Engineer: The target is a bacterial DUF1353 domain-containing protein: MEIRRPILKPYDKDKFELVGEYRHKEIIVPTGYKTNGANVPRIFWSIFPPNSPEYLSATLVHDWLCEQREFQKADEILREMMSELGCSKLKVWIFYTACRIYHKFRYGA

The starting antibody Fv, numbered sequentially along each chain, is: VH: QVQLVQSGAEVKKPGSSVKVSCKASGYTFTASFIHWVRQAPGQGLEWIGYIYTKDDSTEYNQKFKDKATITADESTNTAYMELSSLRSEDTAVYYCAREGSRGTYWGQGTLVTVSS VL: DIQMTQSPSTLSASVGDRVTITCSASSSIEEIHWYQQKPGKAPKLLIYTTDRLQSGVPARFSGSGSGTEFTLTISSLQPDDFATYYCHQSFFKPLTFGQGTKVEVK

Predicted structure:
Amino acid sequence: MEIRRPILKPYDKDKFELVGEYRHKEIIVPTGYKTNGANVPRIFWSIFPPNSPEYLSATLVHDWLCEQREFQKADEILREMMSELGCSKLKVWIFYTACRIYHKFRYGA
Amino acid sequence: QVQLVQSGAEVKKPGSSVKVSCKASGYTFTASFIHWVRQAPGQGLEWIGYIYTKDDSTEYNQKFKDKATITADESTNTAYMELSSLRSEDTAVYYCAREGSRGTYWGQGTLVTVSS
Amino acid sequence: DIQMTQSPSTLSASVGDRVTITCSASSSIEEIHWYQQKPGKAPKLLIYTTDRLQSGVPARFSGSGSGTEFTLTISSLQPDDFATYYCHQSFFKPLTFGQGTKVEVK
Repeated sequence: MEIRRPILKPYDKDKFELVGEYRHKEIIVPTGYKTNGANVPRIFWSIFPPNSPEYLSATLVHDWLCEQREFQKADEILREMMSELGCSKLKVWIFYTACRIYHKFRYGA
Repeated sequence: QVQLVQSGAEVKKPGSSVKVSCKASGYTFTASFIHWVRQAPGQGLEWIGYIYTKDDSTEYNQKFKDKATITADESTNTAYMELSSLRSEDTAVYYCAREGSRGTYWGQGTLVTVSS
Repeated sequence: DIQMTQSPSTLSASVGDRVTITCSASSSIEEIHWYQQKPGKAPKLLIYTTDRLQSGVPARFSGSGSGTEFTLTISSLQPDDFATYYCHQSFFKPLTFGQGTKVEVK
């Protein structure tokens, strides 16, 4: 039930590499995956830093699923994980809605 | 119906090189971890390395860093592994395997035989 | 590097037997995976994250363990289960496999 924290090492400014494999339910993020949380639209970064420890587990899984082009699933899992991590309902709604709109316009997804 | 289809068996002389291909179908090849694993006759599995196809970054088992070169071509959904300076000890079945959110998928294997 | 050592290397068993295979890691590790391989075929994932069955894998397969000791159990061996089994860790690079356990007909 508890959302685990990923093991990340920095490899460049604001860029991280997953040291140990990270799993959320059936989703596996492979060892070696490089992430910076950049799949959240940049216009929200002033409000919600992409690398915040509060929701880092959620943005890691979201980034991976977006890289797999599973955009709707990625956005739904982001909402689920952020809620389970105890993020405010407003913050969860903003992240989910922004990602949903962006993915629909840019990728038709 | 994700499939990884590898190139056919090869018979090579010592000192030569071989390039094994691994073509993906049934999903987009972008942003995939493609691993290479070998299995010598009657032996276990050895991890060679991977490529992440989004940025072509690679990691190698130190044992194989001077033996294997892993590349990918997104336009053809194909990963490649080139083995150089072949020796008889390099005789093995070589597998590609894809890690993704839908699990791990393996190619059928490519037998590389090195004999004079 | 994480060395994975399986026991036994070869196991003779009959249909209906309970089969247990162990895997020891050279240092503590969070989780492992189990693969099945039949002659001339690629490995097939059976159990991921120590104890979770991959989709389509029969319930007679189970996994357990933590730290350095992990176990694959087949509760009632079936004809389809004669194969070689590998434990695998993908947590730390380099990725490693156990040397394998061949389960063969008695």

Where does it sit?

Analyst: The heavy chain covers target Pro30, Gly32 and Tyr33 and a helix bearing Trp64, Glu67 and Gln68. The light chain lies along target Glu17 to Arg23. All structures and binding outcomes here are computed predictions, not measurements.

Engineer: Heavy-chain Tyr50 grazes target Thr31 and Gly32, and heavy-chain Ser101 hydrogen-bonds to target Glu70. How would binding shift with Tyr50Leu and Ser101Val?

Analyst: It would probably weaken sharply, and no reliable pose emerges. Losing the ring or either hydroxyl could be responsible.

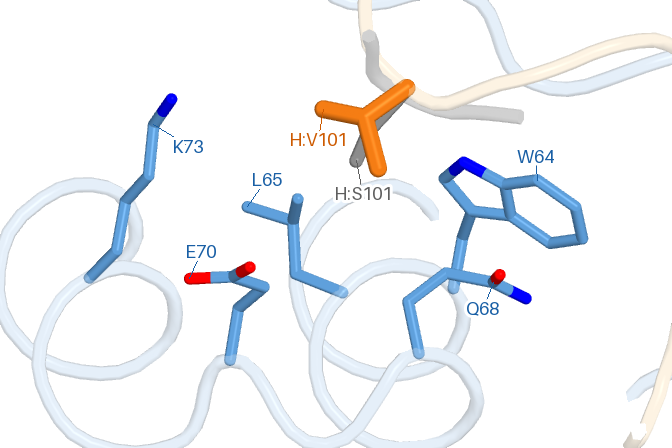
Heavy-chain Ser101Val near target Gln68 and Glu70, with old side chains gray, new ones orange and target residues blue. Dashes in these pictures mark polar contacts in a single prediction; the description keeps to bonds found in a majority of the models.

Engineer: Is heavy-chain Ser101Thr alone, at that Glu70 contact, an upgrade or a downgrade?

Analyst: A predicted upgrade, and the new baseline. Thr101 trades target Glu70 for packing on Ile27 and a backbone hydrogen bond with Ile28. Its added methyl probably suits that hydrophobic patch while the hydroxyl is retained.

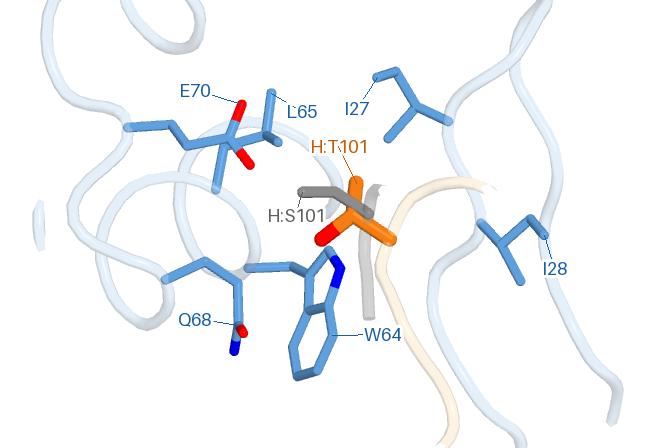
Heavy-chain Ser101Thr near target Ile27, Ile28 and Glu70.

Engineer: Light-chain Glu31 pairs with target Arg4 but sits near Glu21; light-chain Phe92 and Leu95 have no steady contact. How do Glu31Trp, Phe92Glu and Leu95Gln change binding?

Analyst: They leave predicted binding about as is, so the baseline stays. Trp31 packs on target Arg4 and Glu21 through Arg23 and hydrogen-bonds to Glu21, perhaps offsetting the lost salt bridge.

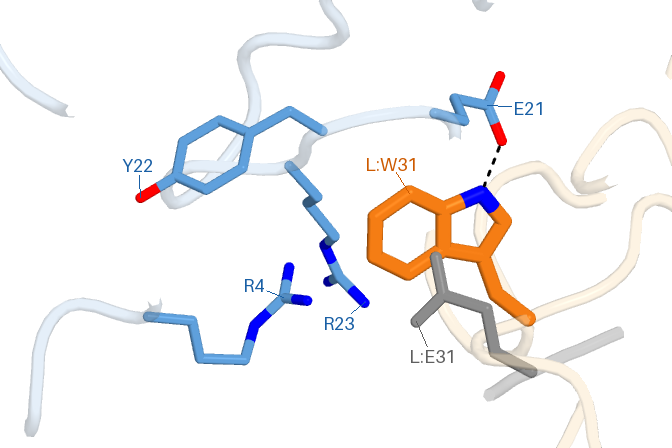
Light-chain Glu31Trp near target Arg4, Glu21, Tyr22 and Arg23.

Engineer: Heavy-chain Thr101 holds target Ile27 and Ile28, while heavy-chain Arg102 packs on target Glu26 and salt-bridges Glu70. Does Thr101Glu with Arg102Asn gain or lose affinity?

Analyst: It loses much predicted affinity, and its placement is uncertain. Making this loop more negative beside target glutamates plausibly causes repulsion.

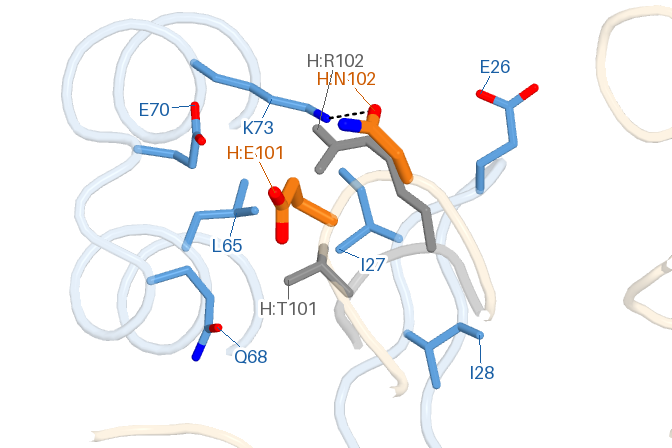
Heavy-chain Thr101Glu and Arg102Asn near target Glu26, Ile27 and Glu70.

Engineer: Heavy-chain Phe33 packs on target Pro30, Gly32, Tyr33 and Trp64. Light-chain Lys93 pairs with target Glu17 and rests on Thr31. After Phe33Ser and Lys93Asn, does binding go down?

Analyst: Yes, it is predicted to, with no dependable pose. Either the missing ring or the missing charge could explain it.

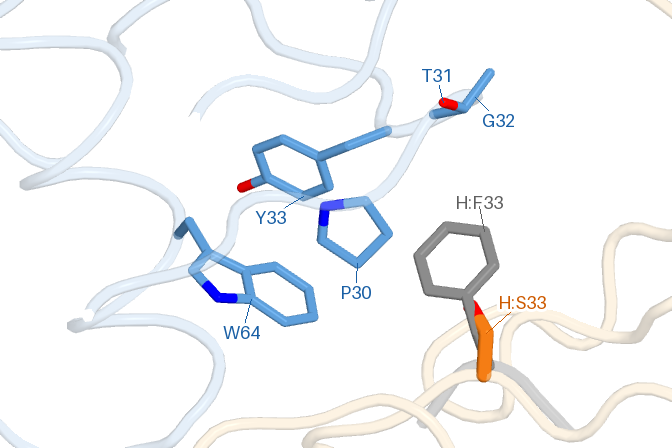
Heavy-chain Phe33Ser, laid onto the earlier pose, near target Pro30, Tyr33 and Trp64.

Engineer: Light-chain His33 brushes target Glu21 and Arg23. How would binding shift with His33Asn plus light-chain Lys93Asn, at the Glu17 contact?

Analyst: It would likely weaken greatly, and the docking is unresolved. Lys93Asn recurs, suggesting its charge matters, but it never appears alone.

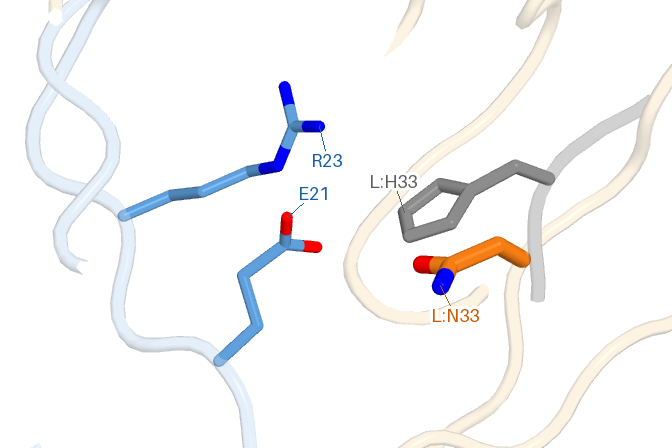
Light-chain His33Asn near target Glu21 and Arg23.

Engineer: Light-chain Arg52 skims target Met1, and light-chain Phe91 packs on target Ile7 and Gly20. Is Arg52Tyr with Phe91Leu an upgrade or a downgrade?

Analyst: A predicted downgrade, without a trustworthy pose. Leucine may cover that surface less well than a flat ring.

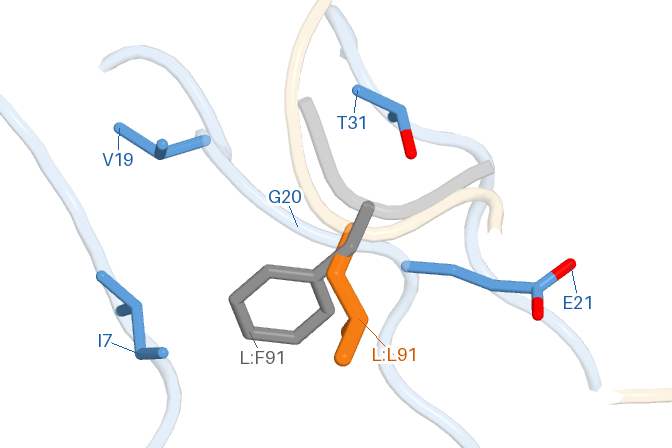
Light-chain Phe91Leu near target Ile7, Gly20 and Glu21.

Engineer: How does heavy-chain Tyr50Val alone change binding, given the tyrosine's light touch on target Thr31 and Gly32?

Analyst: It erodes predicted binding and leaves the pose uncertain. Such faint contacts don't explain that; the ring may support neighboring binder loops.

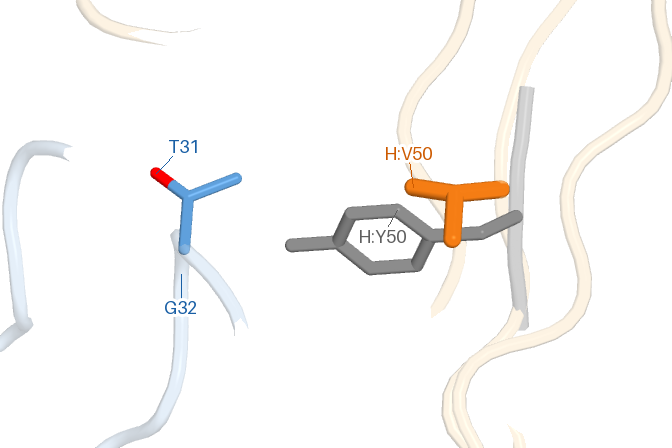
Heavy-chain Tyr50Val near target Thr31 and Gly32.

Engineer: In the heavy chain, Phe33 sits against target Pro30 and Trp64, Lys54 salt-bridges target Glu67, and Gly100 grazes target Ile28. Do Phe33Leu, Lys54Leu and Gly100Arg gain or lose affinity?

Analyst: They lose heavily in the prediction, with no settled pose. Lost ring packing, a lost salt bridge and crowding at position 100 are all candidates.

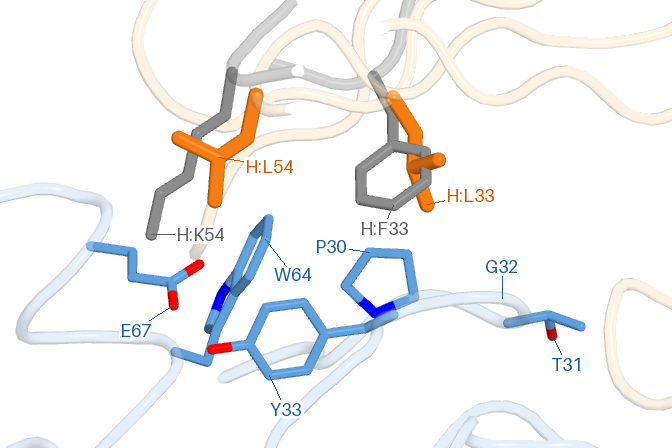
Heavy-chain Phe33Leu and Lys54Leu near target Pro30, Trp64 and Glu67.

Engineer: Heavy-chain Arg102 meets target Glu26 and Glu70, and light-chain Phe91 meets target Ile7 and Gly20. After Arg102Lys and Phe91Tyr, does binding go down?

Analyst: Yes, modelled binding falls. Tyr91 packs on target Gly20 and Glu21, but Lys102 finds no steady partner, and heavy-chain Thr101 leaves target Ile27 and Ile28. Positive charge alone may not anchor this loop.

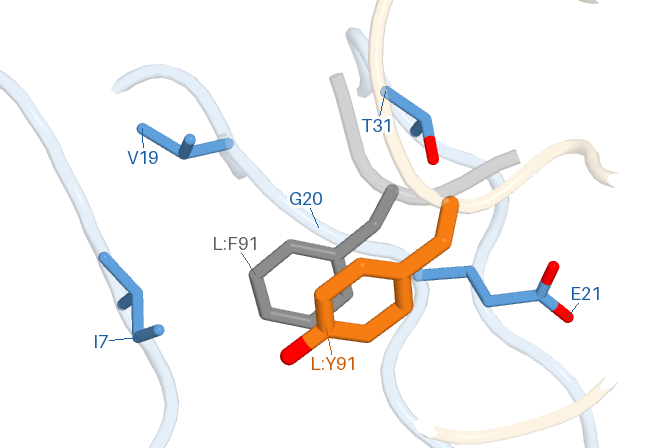
Light-chain Phe91Tyr near target Gly20, Glu21 and Thr31.

Engineer: With heavy-chain Gly100 beside target Ile28, how would binding shift if Gly100Tyr joined heavy-chain Arg102Lys and light-chain Phe91Leu, at the Glu70 and Ile7 contacts?

Analyst: It would probably weaken severely; no convincing pose appears. Tyrosine may not fit where glycine does, though both other mutations also occur in weaker variants.

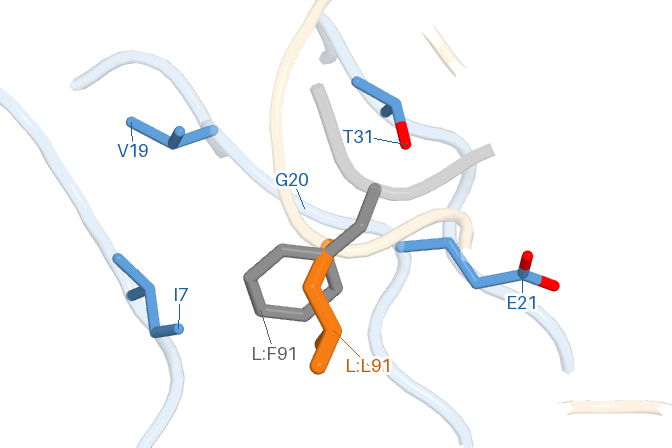
Light-chain Phe91Leu near target Ile7, Val19 and Gly20.

Engineer: Light-chain Thr49 packs on and hydrogen-bonds to target Arg23. Is Thr49Tyr with heavy-chain Phe33Met, at the Pro30 and Trp64 patch, an upgrade or a downgrade?

Analyst: A predicted downgrade, with the docking in doubt. Flexible methionine may replace the ring poorly, or tyrosine may crowd target Arg23.

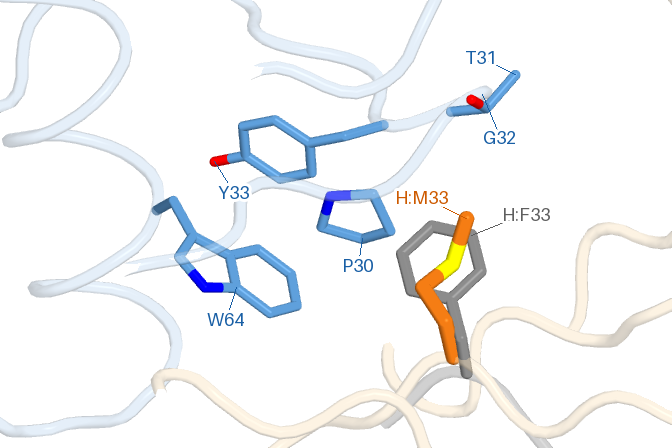
Heavy-chain Phe33Met near target Pro30, Tyr33 and Trp64.

Engineer: Heavy-chain Tyr52 packs on target Tyr33. How does binding change with Tyr52Gly, heavy-chain Gly100Glu beside target Ile28, and light-chain Phe91Pro at target Ile7 and Gly20?

Analyst: Predicted binding erodes badly, and no firm pose remains. Two packing rings vanish, and the glycine and proline changes could distort the loops.

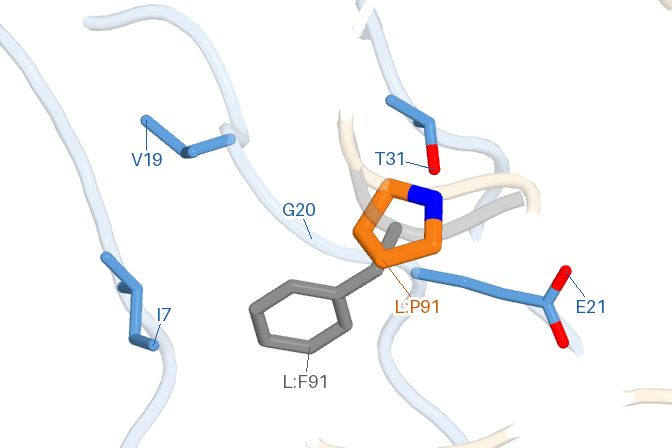
Light-chain Phe91Pro, laid onto the earlier pose, near target Ile7 and Gly20.

Engineer: Heavy-chain Thr30 has no steady contact, while heavy-chain Glu99 packs on target Pro30, close to Glu21. Does Thr30Ile with Glu99Tyr gain or lose affinity?

Analyst: It gains a great deal of predicted affinity and becomes the baseline. Ile30 only brushes target Glu67 and Arg69, and Tyr99 grazes Pro30, while light-chain Tyr48 and Thr49 now pack on target Ile28. Relieving repulsion from target Glu21 is a plausible cause, though neither mutation is isolated.

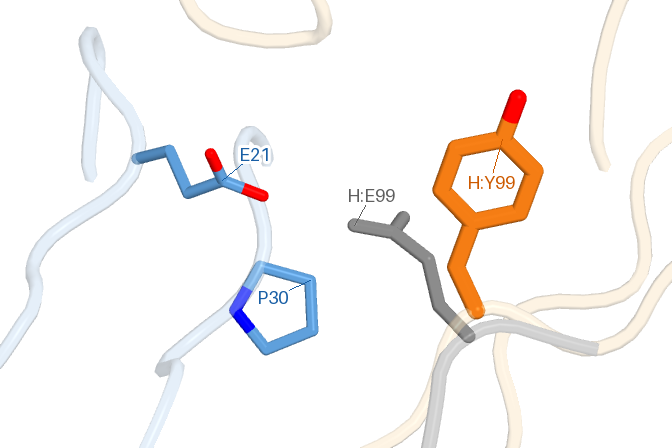
Heavy-chain Glu99Tyr near target Glu21 and Pro30.

Engineer: In the light chain, Glu30 pairs with target Arg4, Arg52 packs on target Lys25 and Glu26 near Arg23, and Lys93 meets target Glu17 and Thr31. After Glu30Asn, Arg52Tyr and Lys93Arg, does binding go down?

Analyst: No, it is predicted to rise, and this becomes the baseline. Asn30 has no steady contact, but Tyr52 packs on target Arg23, removing a like-charge pairing. Arg93 keeps the salt bridge and adds hydrogen bonds to target Thr31 and the Leu18 backbone, despite nearby Lys9. Either change could drive the gain.

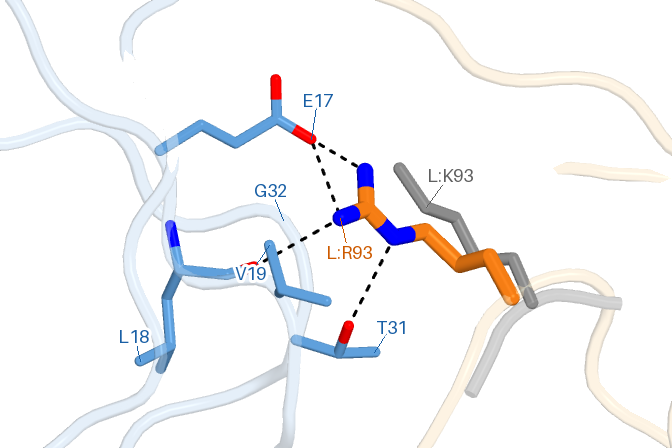
Light-chain Lys93Arg near target Glu17, Leu18 and Thr31.

Engineer: Heavy-chain Lys54 salt-bridges target Glu67, and light-chain Phe92 now packs on target Val19 and Gly20. How would binding shift with Lys54Arg and Phe92Asn?

Analyst: It would probably not shift, so the baseline holds. Arg54 keeps the salt bridge and Asn92 merely brushes target Val19, suggesting that ring is dispensable.

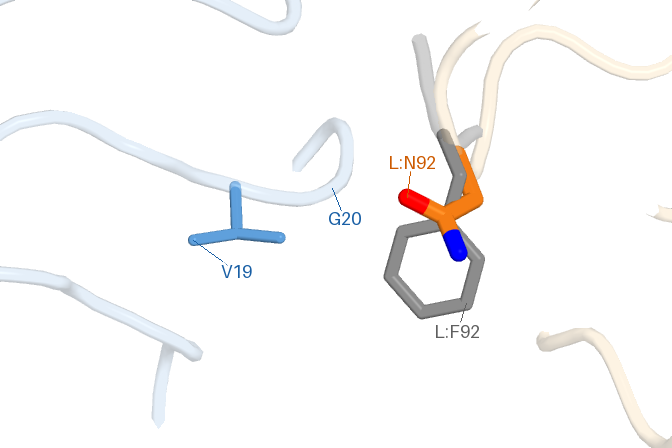
Light-chain Phe92Asn near target Val19 and Gly20.

Engineer: Heavy-chain Phe29 has no steady contact; light-chain Phe91 now packs on target Gly20 and Glu21, bonding backbone to backbone with the latter. Is Phe29Pro with Phe91Trp and heavy-chain Lys54Arg, at target Glu67, an upgrade or a downgrade?

Analyst: A predicted downgrade. Pro29 reaches target Gln68 and Arg54 keeps its salt bridge, but Trp91 loses the backbone bond, and light-chain Arg93 releases target Leu18. The larger ring may displace its loop, or proline may disturb the heavy-chain fold.

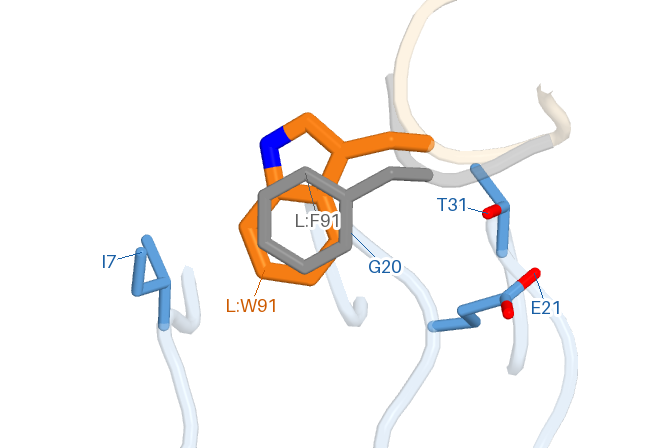
Light-chain Phe91Trp near target Gly20 and Glu21.

Engineer: Heavy-chain Phe33 still covers target Pro30, Gly32, Tyr33 and Trp64, heavy-chain Arg102 pairs with target Glu70, and light-chain Ser90 hydrogen-bonds to target Glu21. How do Phe33Tyr, Arg102Ile and Ser90Ala change binding?

Analyst: They erode predicted binding greatly. The new tyrosine keeps only target Pro30 and Trp64, Ile102 loses the salt bridge, and Ala90 loses the hydrogen bond. The losses probably add up.

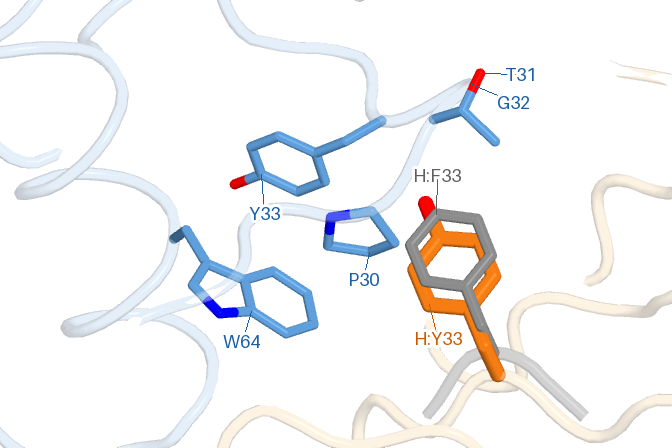
Heavy-chain Phe33Tyr near target Pro30, Gly32, Tyr33 and Trp64.

Engineer: Which design comes out best?

Analyst: The one carrying heavy-chain Thr30Ile, Glu99Tyr and Ser101Thr with light-chain Glu30Asn, Arg52Tyr and Lys93Arg. It has a confident modelled interface and is predicted to bind far better than the start: VH: QVQLVQSGAEVKKPGSSVKVSCKASGYTFIASFIHWVRQAPGQGLEWIGYIYTKDDSTEYNQKFKDKATITADESTNTAYMELSSLRSEDTAVYYCARYGTRGTYWGQGTLVTVSS VL: DIQMTQSPSTLSASVGDRVTITCSASSSINEIHWYQQKPGKAPKLLIYTTDYLQSGVPARFSGSGSGTEFTLTISSLQPDDFATYYCHQSFFRPLTFGQGTKVEVK

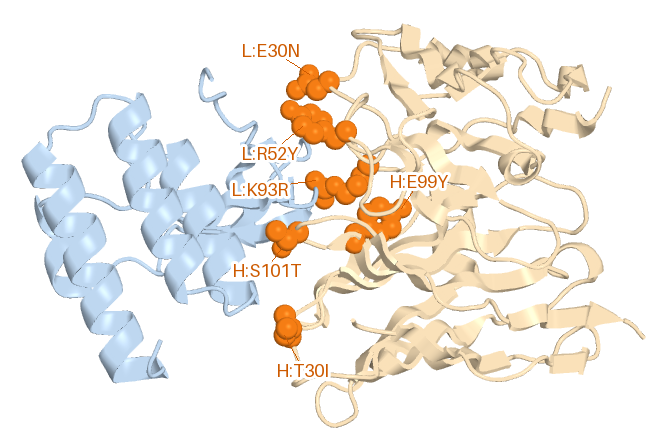
The final complex, target pale blue and binder pale orange, with side chains that differ from the start as orange spheres.

Engineer: What does this target want from a binder?

Analyst: The predictions favor phenylalanine at heavy-chain 33, against target Pro30 and Trp64, and at light-chain 91, against target Gly20 and Glu21. They favor tyrosines at heavy-chain 50 and 52, and threonine at heavy-chain 101 beside target Ile27. Positive side chains suit the target's glutamates: heavy-chain Lys54 or Arg54 for Glu67, heavy-chain Arg102 for Glu70, and light-chain Arg93 for Glu17. Light-chain His33 and Ser90 supply hydrogen bonds to target Glu21.

They disfavor replacing heavy-chain Gly100 with anything bulky or charged, and placing like charges together, as with heavy-chain Glu99 near target Glu21 or light-chain Arg52 near target Arg23. Only heavy-chain Ser101Thr and Tyr50Val appear alone, so the other preferences are inferred from combined mutations.